# Side-chain preferences of a minibinder against histidine phosphotransferase

A loop phenylalanine of the target, histidine phosphotransferase, offers a binder both an aromatic ring to pack against and a backbone to hydrogen bond with. Beside it runs a helix with aromatic and acidic side chains.

Target sequence: MGILEQLERDYELEEIERFLYFFRSLCDILEPLIVKLSSNSEKYKEALRDLEQNIHNVVWAAKRLNLEELVNFGTFCEEITKQALKFEGPASEEFTDWMLLISDQFEKYCCSYENDDTVLAIFNPLIANVPDKISQ

Starting binder sequence: MDPDELDDETKRRKLLVVIMLADLRRKIKNGIATEEQVDFYAELLPEIEEARSLIREWREERRQ

Computed backbone of the complex, before any changes:
């Protein structure tokens, strides 16, 4: 039984659809936002605030569905955006490259639900190497 | 160091450990763990008892 089918048995359709909508929306905006992070200081702050809000929406919806692994990953990413907001930007090359790993991870998780996979996608352990230098 | 700063970093690292442990358990349970992936987690989680136990048992089972 796939993970989306299991959700459909346990939760209301409206909750599941809201989750999928927020999650796909986050995945679609991530790379454009990463480009903005590396542009200049003004766009850096704007992009981080947009990113934080969109990740929060996914985490909130995931909590309602008891998706603990996704909640933990999303919460970890929220903590990173809060830390990054303490800097003026633009994003360092190291942070930009790391954020691309984050984007890929969110996409893989999102596809696990959309495709009704039997297990959630694997976590990329390279994400554990959080960059020391966030801002140029 | 600012105490709030240390708490935030500690919270972040705890979440990361939880994420990696859950992934390791899932990979092993579903028979999709590879030696390369397990070796990464052995290096990233050397002080985590549960990870060491899971990895040890997985390695022993495969040596049969």
């Amino acid at each position: 039984m796939g993970i989306l089918e299991q959700l459909e048995r346990d939760y209301e359709l409206e909750e599941i659809e809201r989750f999928l909508y927020f999650f796909r929306s986050l995945c679609d905006i991530l790379e454009p936002l990463i480009v903005k992070l590396s542009s200049n200081s003004e766009k850096y702050k704007e992009a981080l605030r947009d990113l934080e809000q969109n990740i929060h929406n996914v985490v909130w919806a995931a909590k309602r569905l008891n998706l603990e692994e996704l909640v933990n990953f999303g919460t970890f990413c929220e903590e990173i955006t809060k830390q990054a907001l303490k800097f003026e930007g633009p994003a360092s090359e190291e942070f930009t490259d790391w954020m691309l790993l984050i984007s890929d991870q969110f996409e893989k998780y999102c596809c696990s639900y959309e495709n009704d996979d039997t297990v959630l996608a694997i976590f990329n352990p390279l994400i554990a190497n959080v960059p020391d230098k966030i801002s140029q | 160091m600012d105490p709030d700063e240390l708490d935030d970093e500690t919270k972040r690292r705890k979440l990361l450990v939880v994420i990696m442990l859950a992934d390791l358990r899932r990979k092993i349970k579903n028979g999709i763990a590879t030696e390369e992936q397990v070796d990464f987690y052995a290096e990233l989680l050397p002080e985590i008892e549960e990870a060491r136990s899971l990895i040890r048992e997985w390695r022993e089972e495969r040596r049969q």

That phenylalanine is target F123. Helix 1 of the 64-residue minibinder lies across it and target F76, while helix 2 meets target P125. Below, positions up to 64 belong to the binder and higher ones to the target. All structures and outcomes are computational predictions, untested by experiment.

Trial 1. R26→A removes a helix 1 arginine that forms a salt bridge with target E69 and hydrogen bonds to the backbone of L120 and A121. Calculations indicate that the edit favors complex formation, and it enters the working design. Alanine only grazes E69. Elsewhere, binder D8 gains contacts with target Q83 and K86, while K11 loses its salt bridge to E79. A shift along the helix may outweigh the bonds given up.

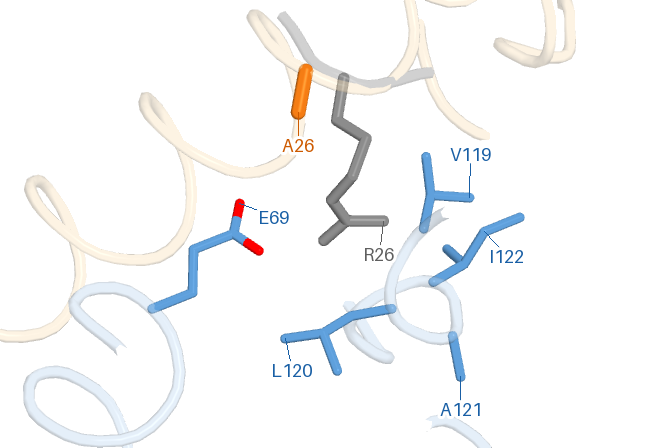
R26→A is shown with the old side chain in gray, the new one in orange, and target E69, L120, A121 and their neighbors in blue. Only one of the repeated predictions is pictured each time, with dashes for its possible hydrogen bonds; the text follows the consensus of the predictions, so the two can differ.

Trial 2. L16→M replaces a helix 1 leucine resting on target F76 and A128. The edit probably leaves the binder binding far less tightly, and it is discarded. Methionine keeps those partners and adds F123 and I127, but binder L44 loses touch with A128. The longer, more flexible chain may fit this hydrophobic patch less snugly despite reaching further.

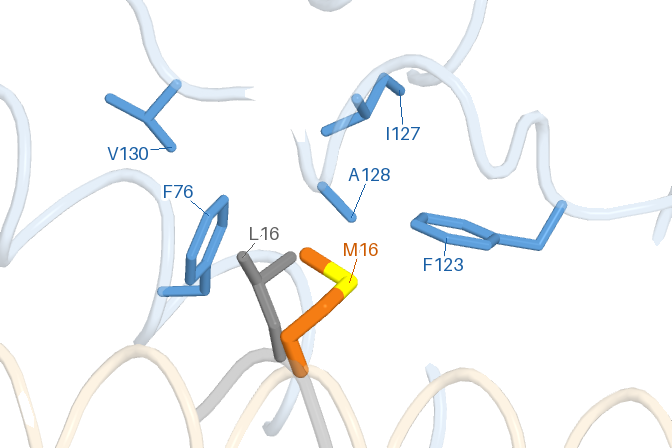
L16→M is shown with target F76, F123, I127 and A128.

Trial 3. D23→G removes a helix 1 side chain that lies against target F123 and hydrogen bonds to its backbone. In this variant, predicted recognition of the target is far poorer, so D23 stays. No reliable bound arrangement emerges. Glycine has no side chain to offer the loop and tends to destabilize helices, and either could explain the loss.

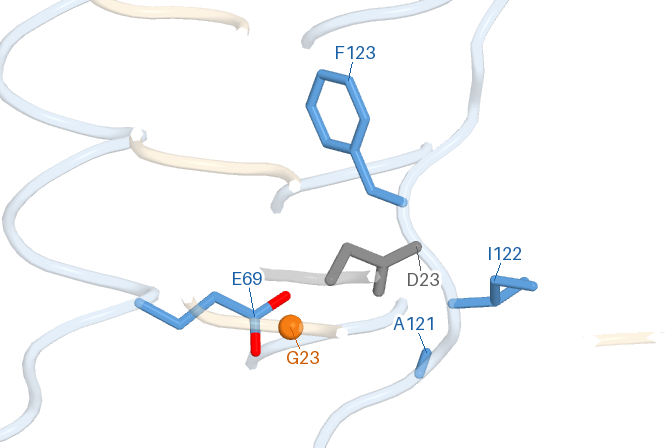
D23→G is shown with target E69, A121, I122 and F123.

Trial 4. R12→I and I32→T are made together. In helix 1, R12 contacts target I80 and V130 and hydrogen bonds to Q83, while I32, in the binder's loop, brushes V119. As a result of the pair, much predicted affinity is lost, and neither is kept. The binder cannot be placed with confidence. Isoleucine lacks arginine's reach and hydrogen-bonding groups, a plausible cause, but the edits' effects cannot be separated.

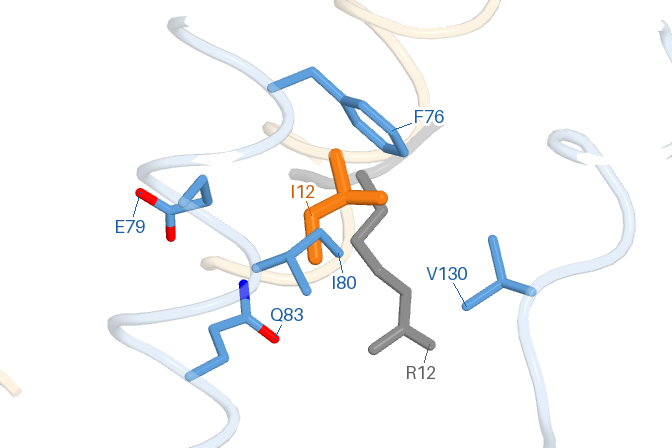
R12→I is shown with target I80, Q83 and V130.

Trial 5. M20→D and F40→M alter a helix 1 methionine lying on target F123 and A128 and a helix 2 ring lying on P125. Calculations indicate that the pair strongly disfavors complex formation, and the working design is unchanged. The modelled complex is too uncertain to inspect. Burying aspartate's charge against a nonpolar surface is probably costly, although F40→M may contribute.

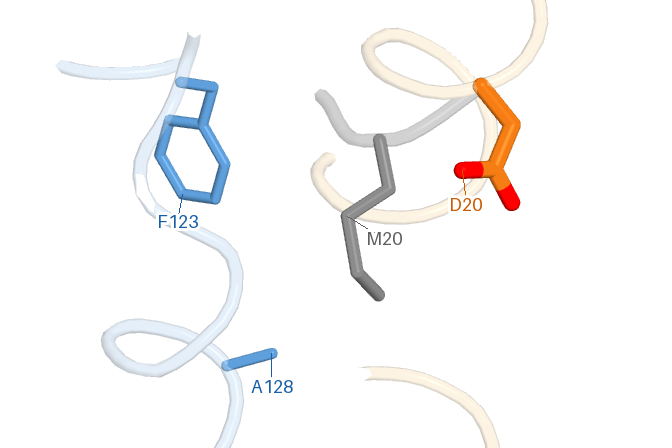
M20→D is shown with target F123 and A128.

Trial 6. A26→I enlarges the helix 1 alanine that skims target E69. The binder is expected to bind about as tightly as before, and alanine is retained. Isoleucine makes fuller contact with E69. There appears to be room here, but a nonpolar group probably gains little from meeting a glutamate.

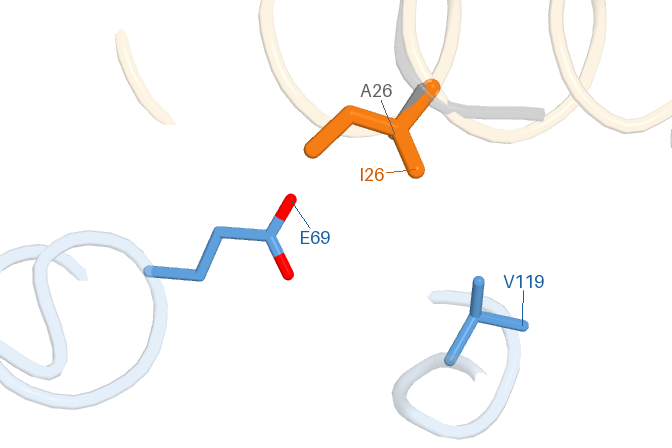
A26→I is shown with target E69 and V119.

Trial 7. A22→K puts a long, positive side chain in place of another helix 1 alanine in marginal contact with target E69. In this variant, computed recognition is much poorer, and the edit is dropped. No dependable binding geometry is found. Although target E68 and E69 offer opposite charges nearby, the space may suit only a short side chain.

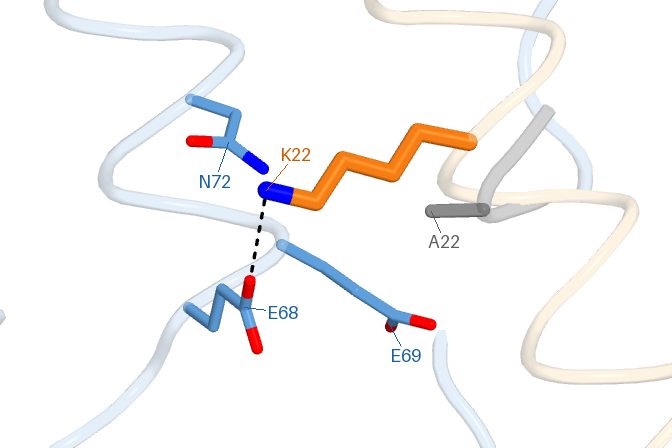
A22→K is shown with target E68, E69 and N72.

Trial 8. I19→A shortens a helix 1 residue nestled among target N72, F73, F76 and F123. As a result, predicted affinity falls sharply, and I19 stays. The variant has no well-defined position on the target. Isoleucine spans aromatic rings from both the target's helix and its loop, so alanine probably leaves a gap at the center of the interface.

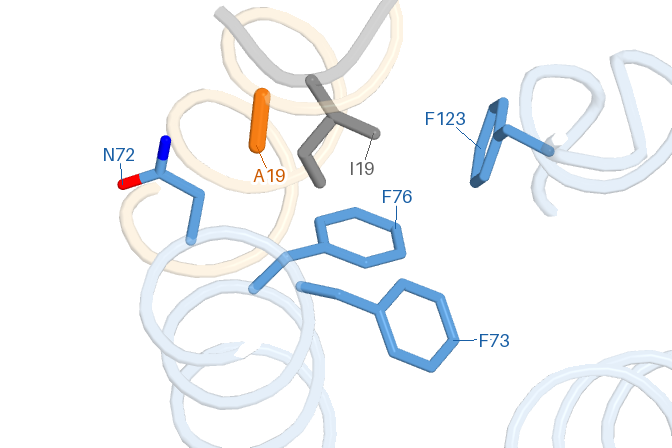
I19→A is laid onto the earlier design's pose, with target N72, F73, F76 and F123.

Trial 9. L16→E and L44→M replace the helix 1 leucine on target F76 and A128 and a helix 2 leucine that also meets A128. Calculations indicate that complex formation is strongly disfavored, and both leucines remain. No trustworthy complex results. A carboxylate in the hydrophobic patch is the likelier cause, given the sensitivity of position 16 in trial 2, but this trial does not isolate it.

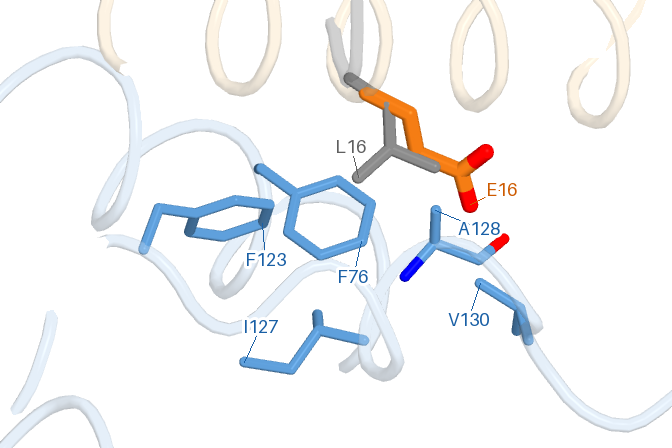
L16→E is laid onto the earlier design's pose, with target F76, F123 and A128.

Trial 10. L16→F puts an aromatic ring where the same leucine meets target F76 and A128. The edit is predicted to leave the binder binding far less tightly, and it is rejected. The binder's placement is uncertain, so new contacts cannot be read. Since methionine also fares poorly, the site seems to need leucine's shape as well as its hydrophobicity.

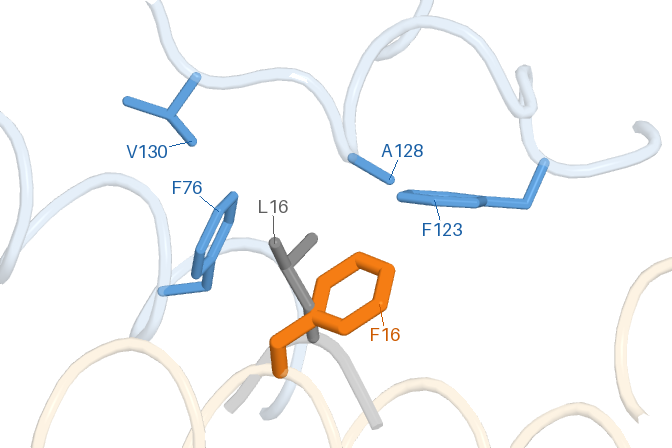
L16→F is shown with target F76, F123, A128 and V130.

Trial 11. R12→M and Y41→E change the arginine on target I80, Q83 and V130 and a helix 2 tyrosine lightly touching F123 and P125. In this variant, modelled recognition is far poorer, and neither edit is carried forward. M12 lies on F76, E79 and I80 without the hydrogen bond to Q83, and E41 contacts P125. Binder L15 and L44 part from E79 and A128, respectively. The missing bond, the new charge beside proline, or both may be responsible.

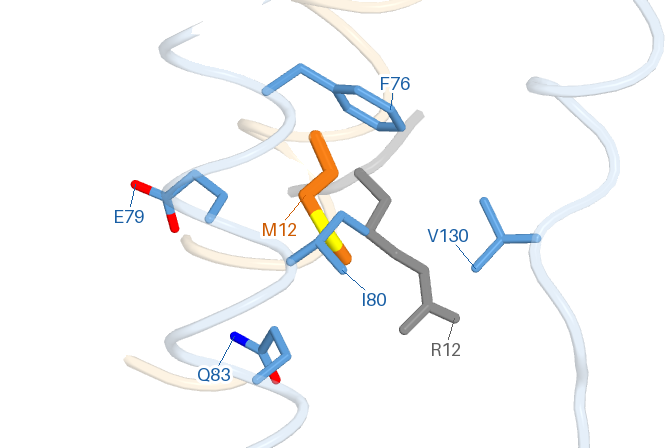
R12→M is shown with target F76, E79, I80 and Q83.

Trial 12. K27→H and F40→D are combined. In helix 1, K27 touches target I122 and hydrogen bonds to the backbone of L120 and A121, while F40 in helix 2 rests on P125. As a result of the pair, predicted affinity is gained, and both join the working design. H27 keeps the L120 bond and sits against V119 and I122, and D40 still meets P125. Histidine's compact, polar ring may suit the loop, but the gain cannot be assigned to either edit alone.

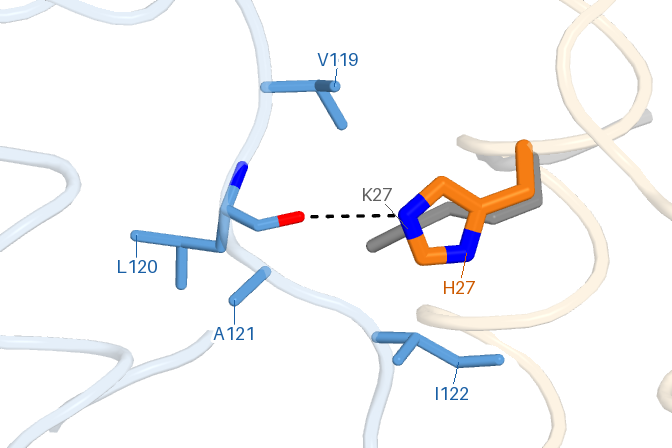
K27→H is shown with target V119, L120, A121 and I122.

Trial 13. D8→H and H27→L alter opposite ends of helix 1. D8 sits near the like-charged target E79, contacts Q83 and forms a salt bridge with K86, while H27 bonds to the L120 backbone and touches V119 and I122. Calculations indicate that the pair disfavors complex formation, and it is set aside. H8 hydrogen bonds to E79 and touches K82, whereas L27 retains only I122. Losing the salt bridge or the backbone bond may cost more than easing the repulsion returns.

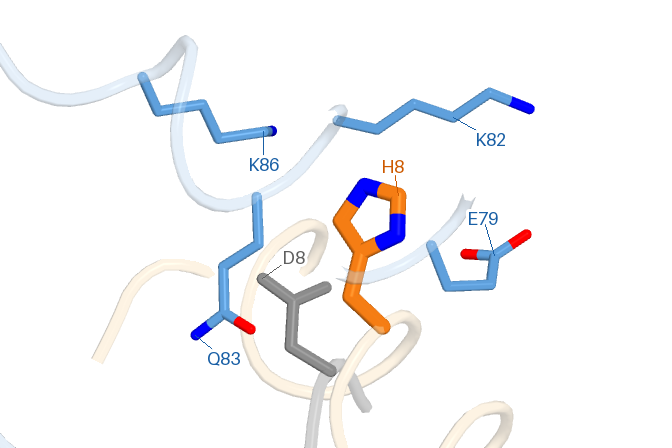
D8→H is shown with target E79, K82, Q83 and K86.

Trial 14. Q37→L replaces a helix 2 glutamine that leans on target I122. The binder is expected to bind much less tightly, so Q37 stays. No bound structure is predicted with confidence. Leucine would seem a natural partner for isoleucine, and the contacts do not explain the result.

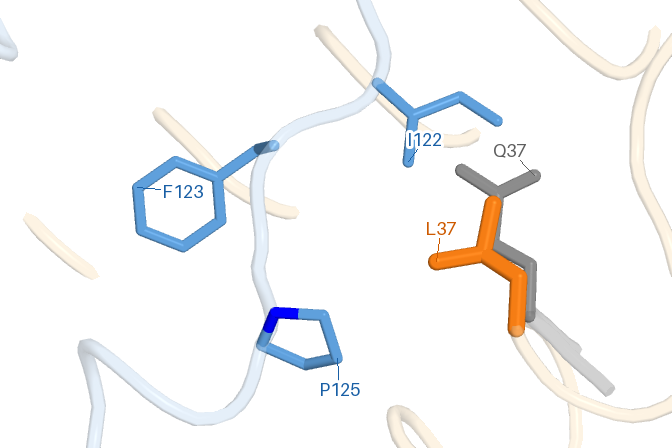
Q37→L is shown with target I122, F123 and P125.

Trial 15. D23→S substitutes a small hydroxyl side chain for the aspartate bonded to the backbone of target F123. In this variant, predicted recognition is essentially intact, and the working design keeps D23. Serine preserves both the hydrogen bond and the packing with F123, while contacts around binder D8 and R12 rearrange. Set beside glycine, this suggests that the bond matters more than the negative charge.

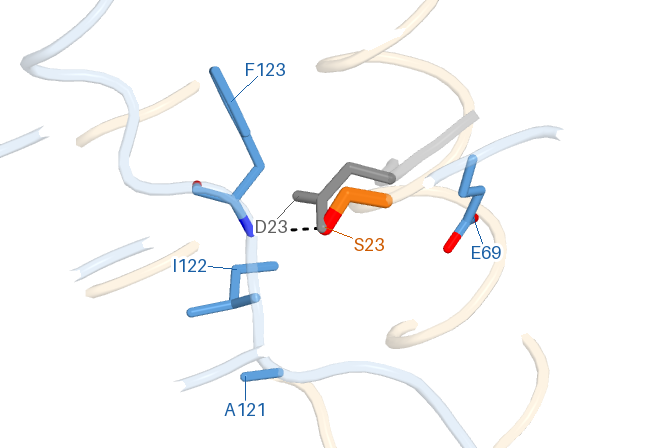
D23→S is shown with target E69, A121, I122 and F123.

Trial 16. D23→N turns that aspartate on target F123 into a neutral amide of similar size. As a result, computed affinity is gained, and the edit is carried forward. N23 keeps the F123 bond, adds hydrogen bonds to E69 and the A121 backbone, and contacts I122. Binder Y41 also gains a bond to the F123 backbone. Asparagine can donate as well as accept hydrogen bonds, which probably suits a site lined by backbone groups and a glutamate.

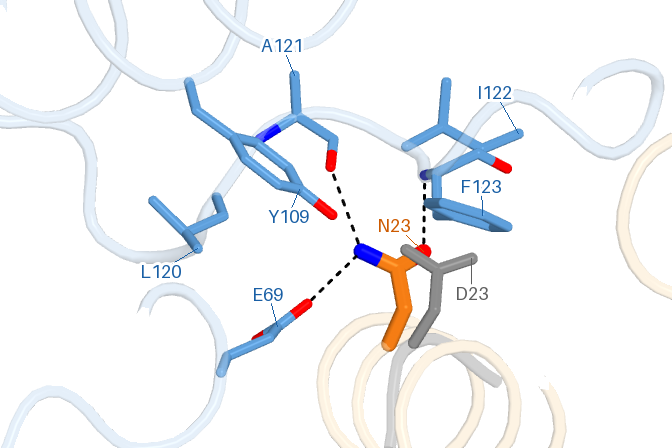
D23→N is shown with target E69, A121, I122 and F123.

Trial 17. A22→R places arginine where the helix 1 alanine just reaches target E69. Calculations indicate that the edit strongly disfavors complex formation, and alanine stays. R22 forms a salt bridge with target E68, but binder D8 loses its own with K86, and D8 and R12 lose packing against Q83. As with lysine, accommodating a long side chain may disturb the seating of the helix.

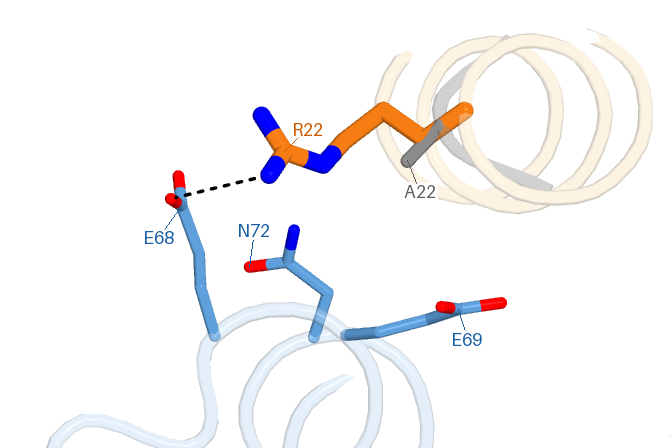
A22→R is shown with target E68, E69 and N72.

Trial 18. D40→I makes the helix 2 residue beside target P125 nonpolar. The edit is predicted to leave the binder binding less tightly, and it is not kept. Isoleucine also touches P125, so the contacts do not account for the difference. A partly exposed position may simply be better served by aspartate.

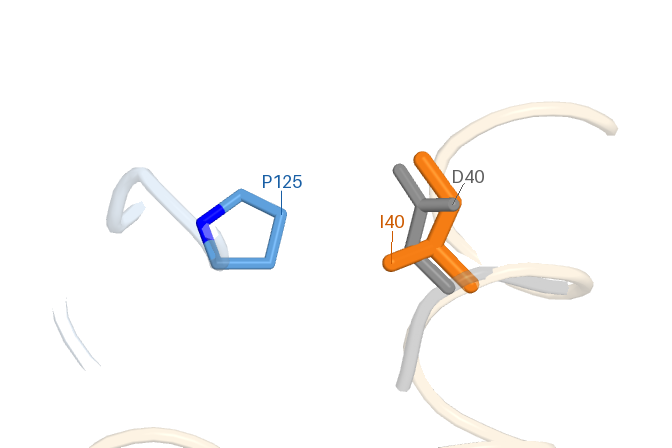
D40→I is shown with target P125.

Trial 19. L44→F enlarges the helix 2 leucine lying on target P125 and A128. In this variant, modelled recognition is poorer, and L44 remains. The ring additionally reaches L126 and N129, but binder D8 and R12 lose the same contacts with Q83 and K86 as in trial 17. Extra bulk may tilt the binder at the expense of the start of helix 1.

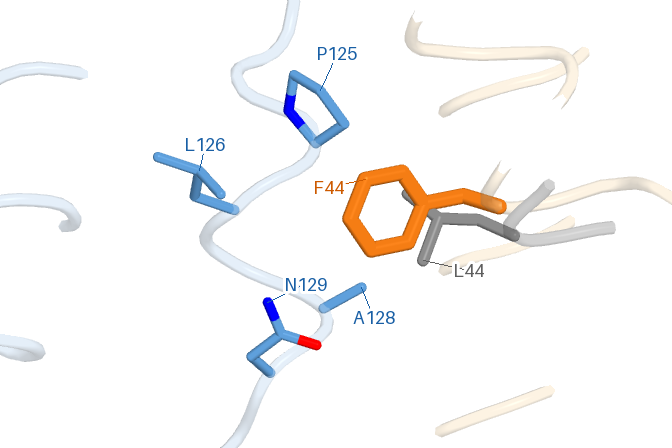
L44→F is shown with target P125, L126, A128 and N129.

The best design overall is that of trial 16, carrying D23→N, R26→A, K27→H and F40→D. It is predicted to be far better than the starting binder, and its interface is modelled with confidence.

Final binder sequence: MDPDELDDETKRRKLLVVIMLANLRAHIKNGIATEEQVDDYAELLPEIEEARSLIREWREERRQ

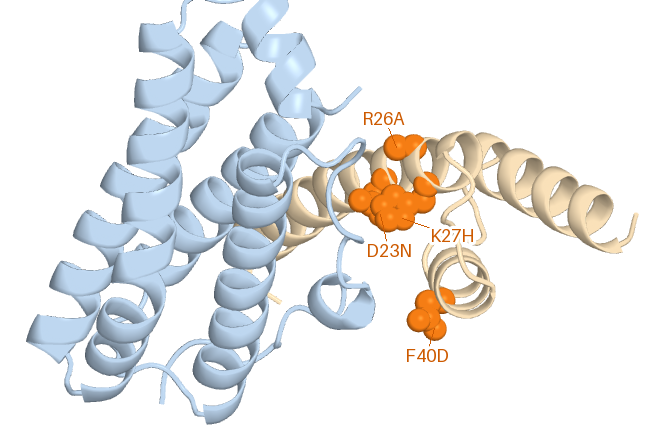
The whole final complex is shown with the target in pale blue, the binder in pale orange and the side chains that differ from the start as orange spheres.

Against this target, the predictions favor a closely fitted hydrophobic core on helix 1, with binder L15, L16, I19 and M20 covering the surface around target F76, F123 and A128. Position 16 prefers leucine to methionine or phenylalanine, and position 19 needs more bulk than alanine provides. Along the target loop, they favor side chains that hydrogen bond to the backbone, most clearly asparagine at 23. Histidine at 27 fits that pattern, and D8 and R12 supply polar links to target K86 and Q83, although all three are tested only in paired edits.

Around the core, the predictions favor alanine at 22, alanine or isoleucine over arginine at 26, glutamine at 37, aspartate over isoleucine at 40, and leucine at 44. They argue against long positive side chains at 22, glycine at 23 and, less conclusively, acidic residues in the core. Larger side chains that add local contacts while displacing others across the interface are also best avoided.